# Mutating a nanobody against TatB

The target is the preprotein translocase subunit TatB from Bacillota.

Target sequence: MSENKYFIDARGRNCPEPVLLTRKALNSFSGEKIEVAVDSPTARENVIRMVKNKGYKISVEEKEGEYYLTITR

Starting nanobody (VHH), numbered sequentially along the chain: EVQLQASGGGLVQAGGSLRLSCAASGSSISSYLMAWYRQSPGKERELVAKSLGARSEYADSVKGRFTISNDAAKNTVDLQMNSLKPEDTAVYYCNAVPRGTPTLFNGGDGVWGQGTQVTVSS

Predicted complex (target, then binder):
């Protein structure tokens, strides 16, 4: 199991909520990994764009139409 | 408010299997991230398995042996435990954390059920 991380469940949310929830978590993050779950390609791309613009690294795991975005510094 | 009742514990020989069940009432499990934790004597409570929908995460010590599964129709979350070892002996607790707020993954926030004892003899 991974070490501790902040998890944000943004599945079932309409734009722009996944981006807004992610930005709020990034502002509150104290050095742990952040993982965001989204369930649409649009939310995935919008979160990716936002976090890359802020200078973060991001990786994506897809499973059964869900996308798990791991965000690190 | 959700209430959780864990069951299915017992005494089993090493190599055996048990299935734990956590019945939820007062609210649907679909509104929560459901997890199983365990606590051995003298140790801190540790995350065993957490359900994230299509993906689940497991403690390294149980990967390949334990499976967490949700049943929204029965409003239960189960932990199938195979190839049990004496070191799996612990009180097992189910946990429900409301979805939609950032949460520390191993933090154990939210609501807890009462534990169910699992004892694995060598």
């Amino acid at each position: 199991m991974s070490e501790n991380k902040y998890f944000i469940d943004a599945r079932g949310r309409n734009c722009p909520e996944p981006v807004l929830l992610t930005r709020k978590a990034l502002n509150s993050f104290s050095g742990e990994k952040i993982e965001v779950a989204v369930d649409s390609p649009t939310a995935r791309e919008n979160v990716i764009r936002m976090v890359k613009n802020k200078g973060y690294k991001i990786s994506v795991e897809e499973k059964e139409g869900e996308y798990y975005l791991t965000i690190t510094r | 408010e959700v209430q959780l009742q864990a069951s299915g514990g017992g005494l089993v020989q090493a190599g055996g299997s048990l299935r734990l069940s956590c019945a939820a009432s007062g609210s649907s499990i679909s509104s929560y991230l459901m997890a199983w934790y365990r606590q051995s004597p003298g140790k801190e409570r540790e995350l065993v398995a957490k359900s994230l929908g299509a993906r689940s995460e497991y403690a390294d010590s149980v990967k390949g042996r334990f499976t967490i599964s949700n049943d929204a129709a029965k409003n239960t979350v189960d932990l199938q435990m195979n190839s049990l070892k004496p070191e799996d002996t612990a009180v097992y607790y189910c946990n429900a954390v409301p979805r939609g707020t950032p949460t520390l993954f191993n933090g154990g926030d939210g609501v807890w059920g009462q534990g169910t004892q699992v004892t694995v003899s060598s």

All structures and binding outcomes here are predictions from modelled interfaces, not measurements.

1. The first design makes L104Q in CDR3, where the leucine rests against the target's Asn4 and Tyr6. This is a predicted gain and becomes the running best. Gln104 keeps the Tyr6 packing and hydrogen-bonds to both residues. These bonds seem to outweigh a cost next door, where the binder's Phe105 loses its backbone pairing with target Lys5 and its packing against Lys5 and Phe7.

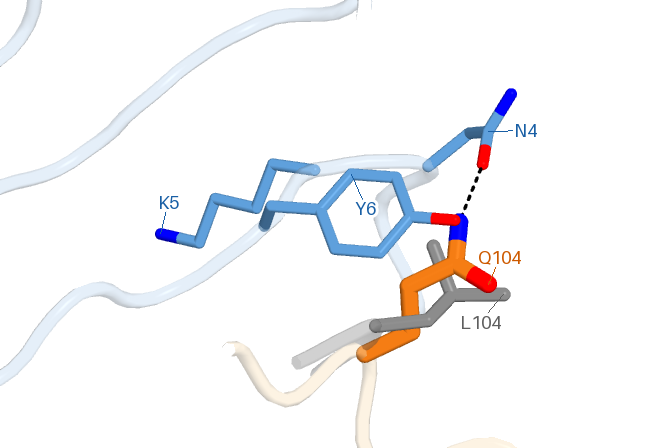
L104Q beside Asn4, Lys5 and Tyr6, with the old side chain gray, the new one orange and the target's residues blue. Here and below, any dashes link polar atoms that lie close in one sampled model; the text counts only contacts that most of the models share.

2. G53E and Y58Q in CDR2 come with T103L in CDR3. Gly53 grazes target Arg11, Glu66 and Tyr68, Tyr58 brushes target Met1, and Thr103 pairs backbone to backbone with target Phe7. The result is a large predicted loss. No reliable bound arrangement emerges, and the mutations' effects cannot be separated.

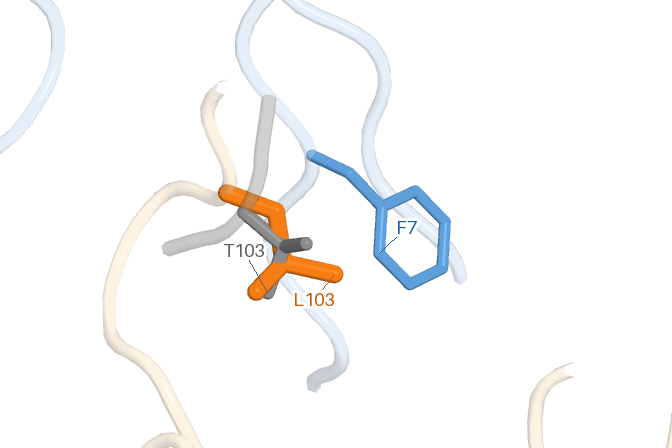
T103L next to the target's Phe7.

3. F105I replaces a CDR3 ring that now only skims target Phe7. It is predicted to stabilize the complex substantially and is carried forward. Ile105 restores the backbone hydrogen bond with target Lys5 and packs against Lys5 and Phe7, although the binder's Arg55 loses its salt bridge to target Glu61. A compact, β-branched side chain probably suits this strand-like pairing better than a ring does.

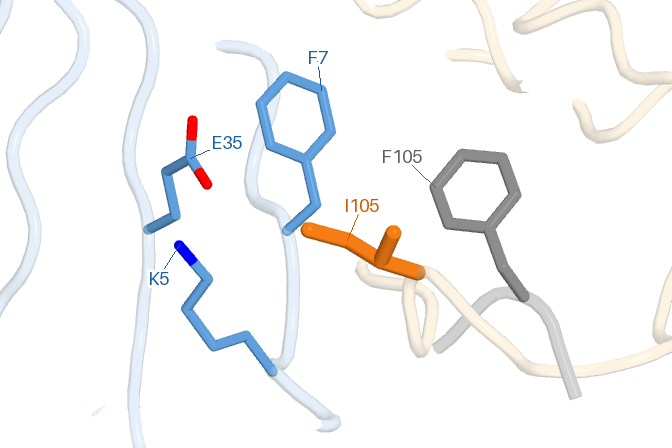
F105I among target residues Lys5, Phe7 and Glu35.

4. I105K puts a charge at the same position, where isoleucine lies against target Lys5 and Phe7. A large predicted loss follows. The nanobody has no dependable placement, plausibly because lysine covers Phe7 poorly and brings a positive charge close to Lys5.

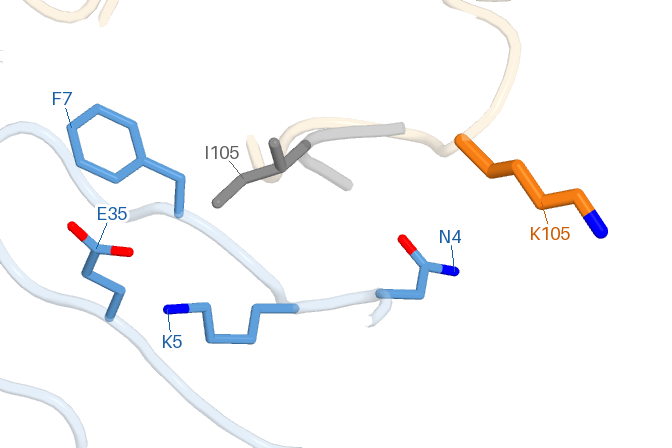
I105K laid onto the earlier design's pose, with target Asn4, Lys5, Phe7 and Glu35.

5. G53L adds a side chain where CDR2 lightly touches target Arg11, Glu66 and Tyr68. This is predicted to destabilize the complex severely, and no convincing binding mode remains. The turn may need glycine's small size or backbone freedom, which would also fit the loss in design 2.

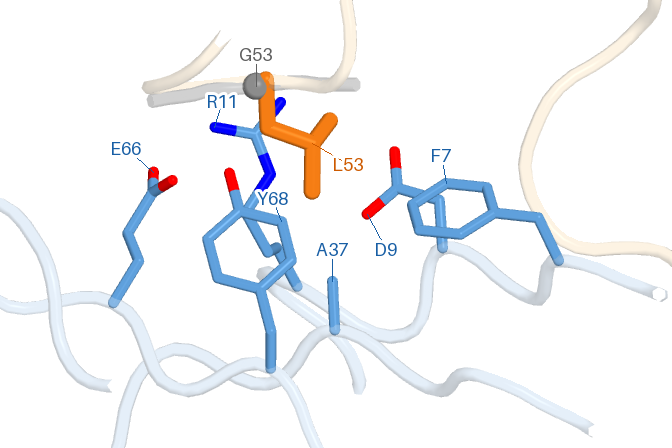
G53L near target Arg11, Glu66 and Tyr68.

6. T103V, Q104P and N106S change CDR3 together. Thr103 pairs with the backbone of target Phe7, Gln104 leans on target Asn4 and Tyr6, and Asn106 brushes the target's N-terminus. The design is a predicted loss. Val103 keeps the pairing, but Pro104 retains only Tyr6 and Ser106 makes no lasting contact. Reduced contact around Asn4 may be responsible.

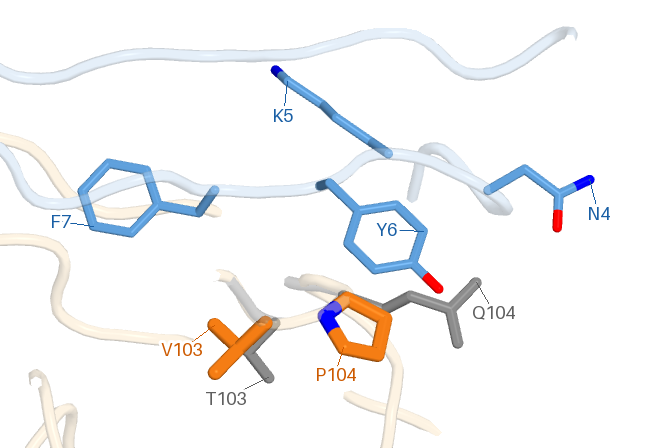
T103V and Q104P along the target's Asn4 to Phe7.

7. This design combines L52Y, A54N and T103Y. Leu52 packs against target Phe7, with whose backbone Thr103 pairs, while Ala54 sits against target Lys63, Glu64 and Glu66. The predicted loss is large, with no trustworthy complex to inspect. Every replacement is bigger, so crowding is plausible, but its location is unclear.

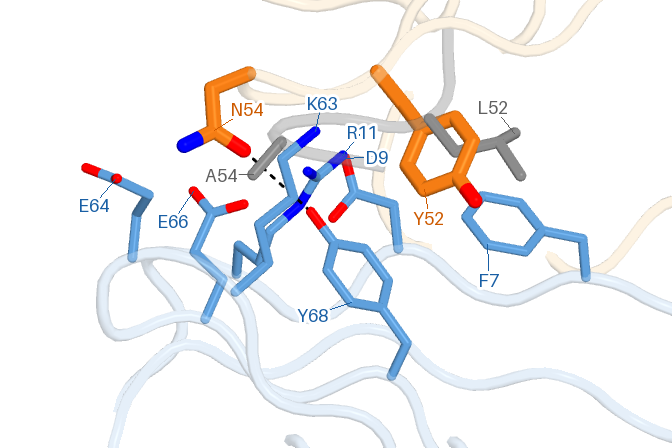
A54N and L52Y with target Phe7, Lys63, Glu64, Glu66 and Tyr68.

8. Q104L returns leucine to the spot against target Asn4 and Tyr6, while G107S and D109E change CDR3 residues with no persistent target contact. Together they give a predicted gain and become the running best. Leu104 packs against the same residues, and Ser107 and Glu109 stay off the target. The contacts do not explain the gain, and no single mutation can take the credit.

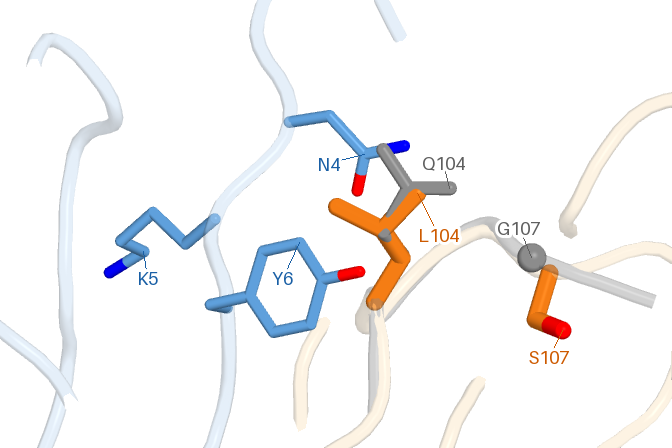
Q104L and G107S, shown with target Asn4, Lys5 and Tyr6.

9. A54E alters the CDR2 alanine that nestles against target Lys63 and Glu64 and hydrogen-bonds through its backbone to Glu66 and Tyr68. It is predicted to destabilize the complex strongly. Glu54 keeps those contacts and even adds packing against Glu66, so lost contacts are not the explanation. More likely, a carboxylate is costly beside the acidic Glu64 and Glu66.

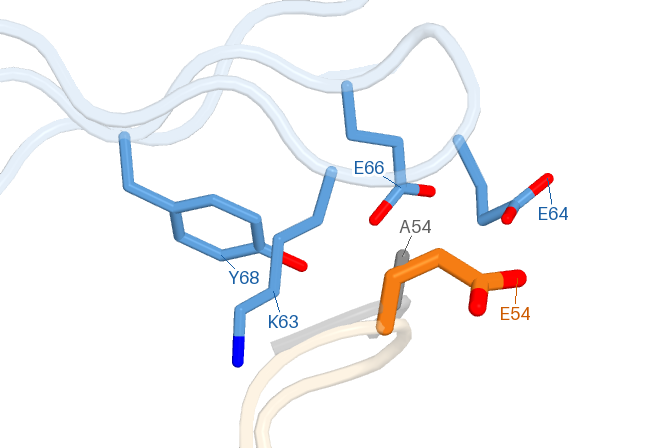
A54E beside target Lys63, Glu64, Glu66 and Tyr68.

10. T101Y, I105F and N106V all fall in CDR3. Thr101 grazes target Phe7, Ile105 lies against target Lys5 and Phe7, and the Asn106 backbone bonds to target Asn4. The outcome is a large predicted loss, without a credible bound structure. Undoing F105I is a reasonable suspect given design 3, though the other mutations may contribute.

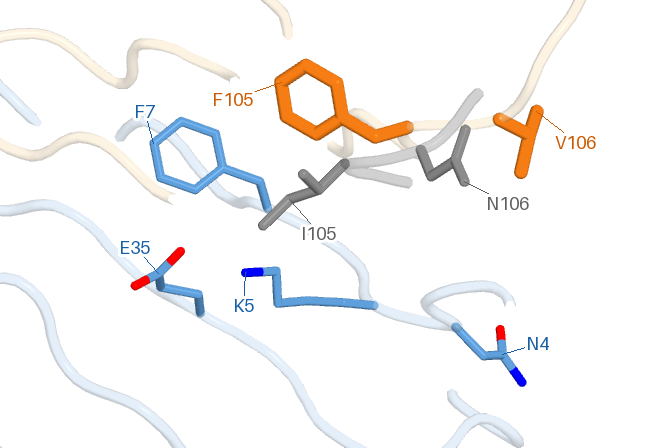
I105F and N106V near target Asn4, Lys5, Phe7 and Glu35.

11. L104I swaps the leucine on target Asn4 and Tyr6 for its isomer. This brings a large predicted loss and leaves the nanobody's placement uncertain. Leucine and glutamine, both accommodated here, are unbranched at the β-carbon, so branching close to the backbone may be the problem.

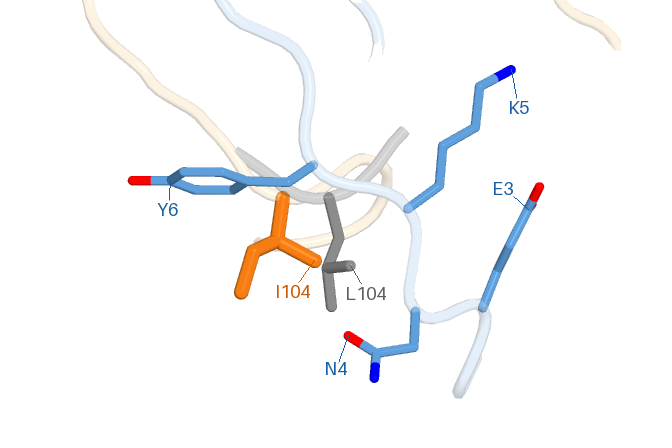
L104I alongside the target's Glu3 to Tyr6.

12. L52F, Y58A and R99G are made together. Leu52 contacts target Phe7 and Tyr68, Tyr58 has no regular partner, and Arg99 in CDR3 forms a salt bridge with target Asp9, near Arg11. The combination is predicted to destabilize the complex greatly. With no well-defined pose, crowding at Phe7 and removal of the salt bridge both remain possible causes.

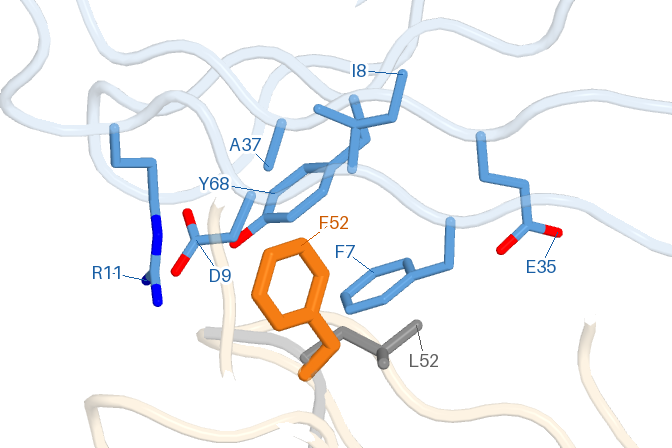
L52F with target residues including Phe7, Asp9 and Tyr68.

13. L33A shortens the CDR1 leucine that presses against target Phe7. The predicted loss is large, and no clear binding mode survives. Alanine probably cannot reach the ring, which suggests that Leu33 is an important part of the hydrophobic cover around it.

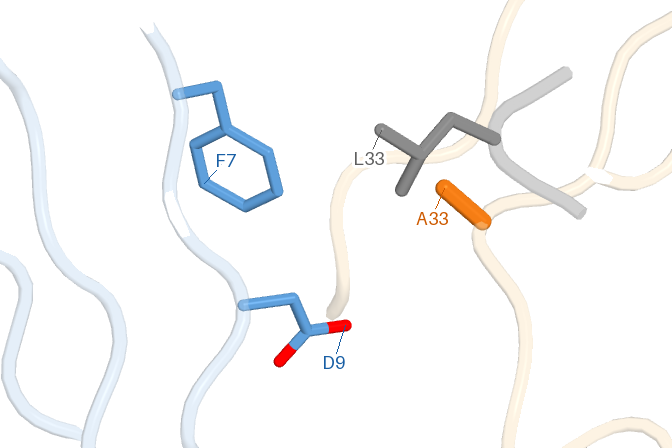
L33A facing target Phe7 and Asp9.

14. S31D in CDR1 accompanies T103V and I105F. Ser31 has no stable target contact, Thr103 pairs with target Phe7, and Ile105 engages target Asn4, Lys5 and Phe7. A large predicted loss results. Asp31 stays off the target and Val103 keeps its pairing, but Phe105 merely skims Phe7, and the binder's Asn106 loses its bond to Asn4. New salt bridges, from binder Arg55 to target Glu61 and binder Glu57 to target Lys5, do not compensate. The contacts point toward position 105 without isolating it.

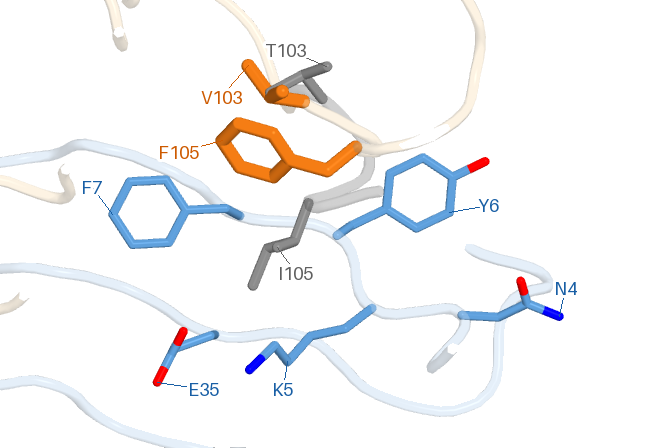
I105F and T103V with the target's Asn4 to Phe7 and Glu35.

15. L104P changes only the leucine lying on target Asn4 and Tyr6. It is predicted to destabilize the complex markedly. As in design 6, Pro104 holds only Tyr6, and here the binder's Asn106 loses its backbone bond to Asn4. Proline's ring probably shortens the reach and constrains a backbone that has to follow the target strand.

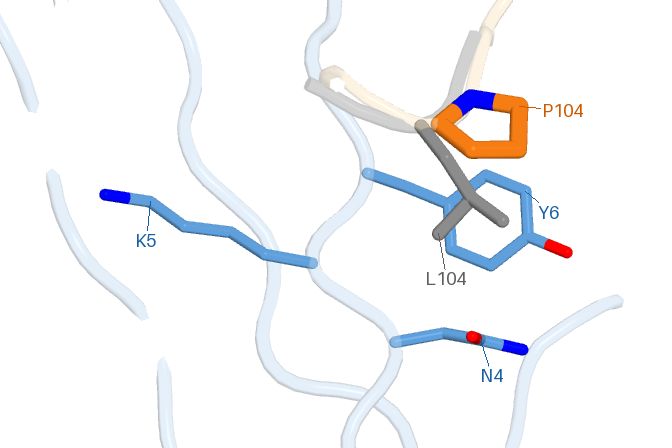
L104P beside target Asn4, Lys5 and Tyr6.

16. I105W puts an indole in place of the isoleucine packed against target Lys5 and Phe7. This is a large predicted loss, with no reliable docked arrangement. Taken with the phenylalanine designs, it suggests that a bulky aromatic fits here less well than a compact aliphatic group.

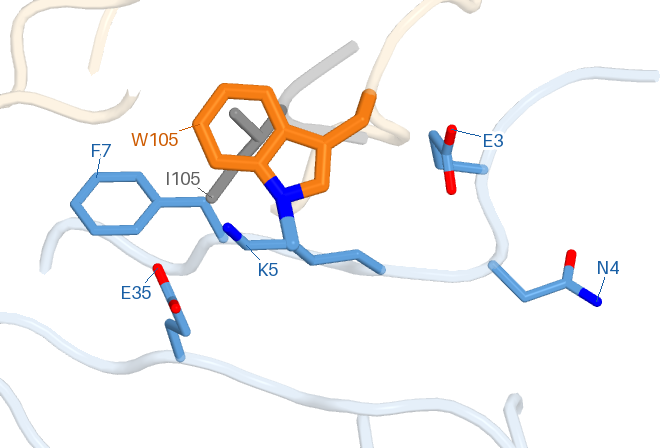
I105W near target Asn4, Lys5, Phe7 and Glu35.

17. L52F, R99D and P102M span CDR2 and CDR3. Leu52 rests on target Phe7, Arg99 bridges to target Asp9, and Pro102 sits against target Ile8 and Phe29. The design gives a large predicted loss and no settled pose. Asp99 could repel Asp9, but either of the other mutations might also disrupt packing.

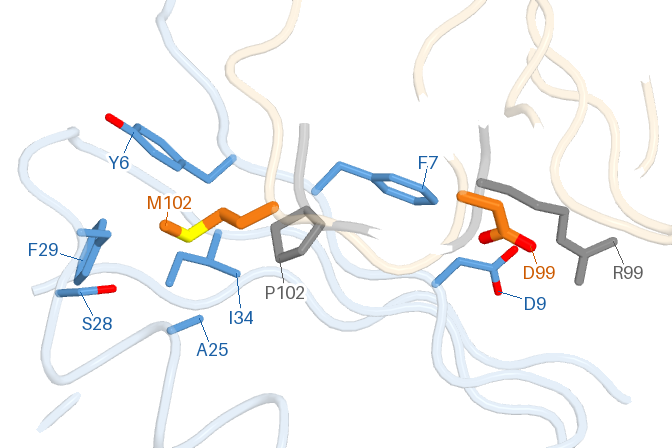
P102M and R99D with target residues including Tyr6, Asp9 and Phe29.

The best overall is design 8, a large predicted gain over the start, with a confidently modelled interface. It carries F105I, G107S and D109E, position 104 having returned to leucine.

Final sequence: EVQLQASGGGLVQAGGSLRLSCAASGSSISSYLMAWYRQSPGKERELVAKSLGARSEYADSVKGRFTISNDAAKNTVDLQMNSLKPEDTAVYYCNAVPRGTPTLINSGEGVWGQGTQVTVSS

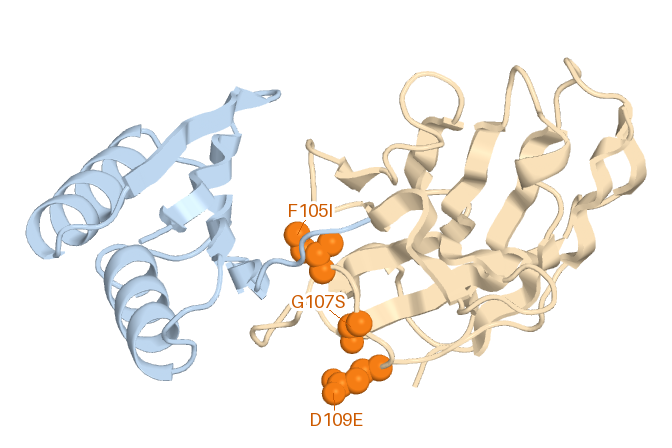
The whole final complex, with the target pale blue, the binder pale orange and the side chains that differ from the start as orange spheres.

The predictions favor a binder whose CDR3 runs along the target's N-terminal strand, with positions 103 and 105 pairing to the backbone of target Phe7 and Lys5. Isoleucine does best at 105, ahead of phenylalanine, tryptophan and lysine. Position 104 accepts leucine or glutamine over target Asn4 and Tyr6, but fares poorly with isoleucine or proline. Target Phe7 appears to be the hydrophobic centre, covered by the binder's Leu33, Leu52 and Ile105, so medium-sized aliphatic side chains are the favored choice around it.

In CDR2, the predictions favor keeping Gly53 and Ala54 small and avoiding negative charge beside target Glu64 and Glu66. The best design also keeps Arg99 opposite target Asp9 and Pro102 against target Ile8 and Phe29. Both look worth preserving, although they, like Leu52, are changed only in combination, so their individual contributions remain uncertain.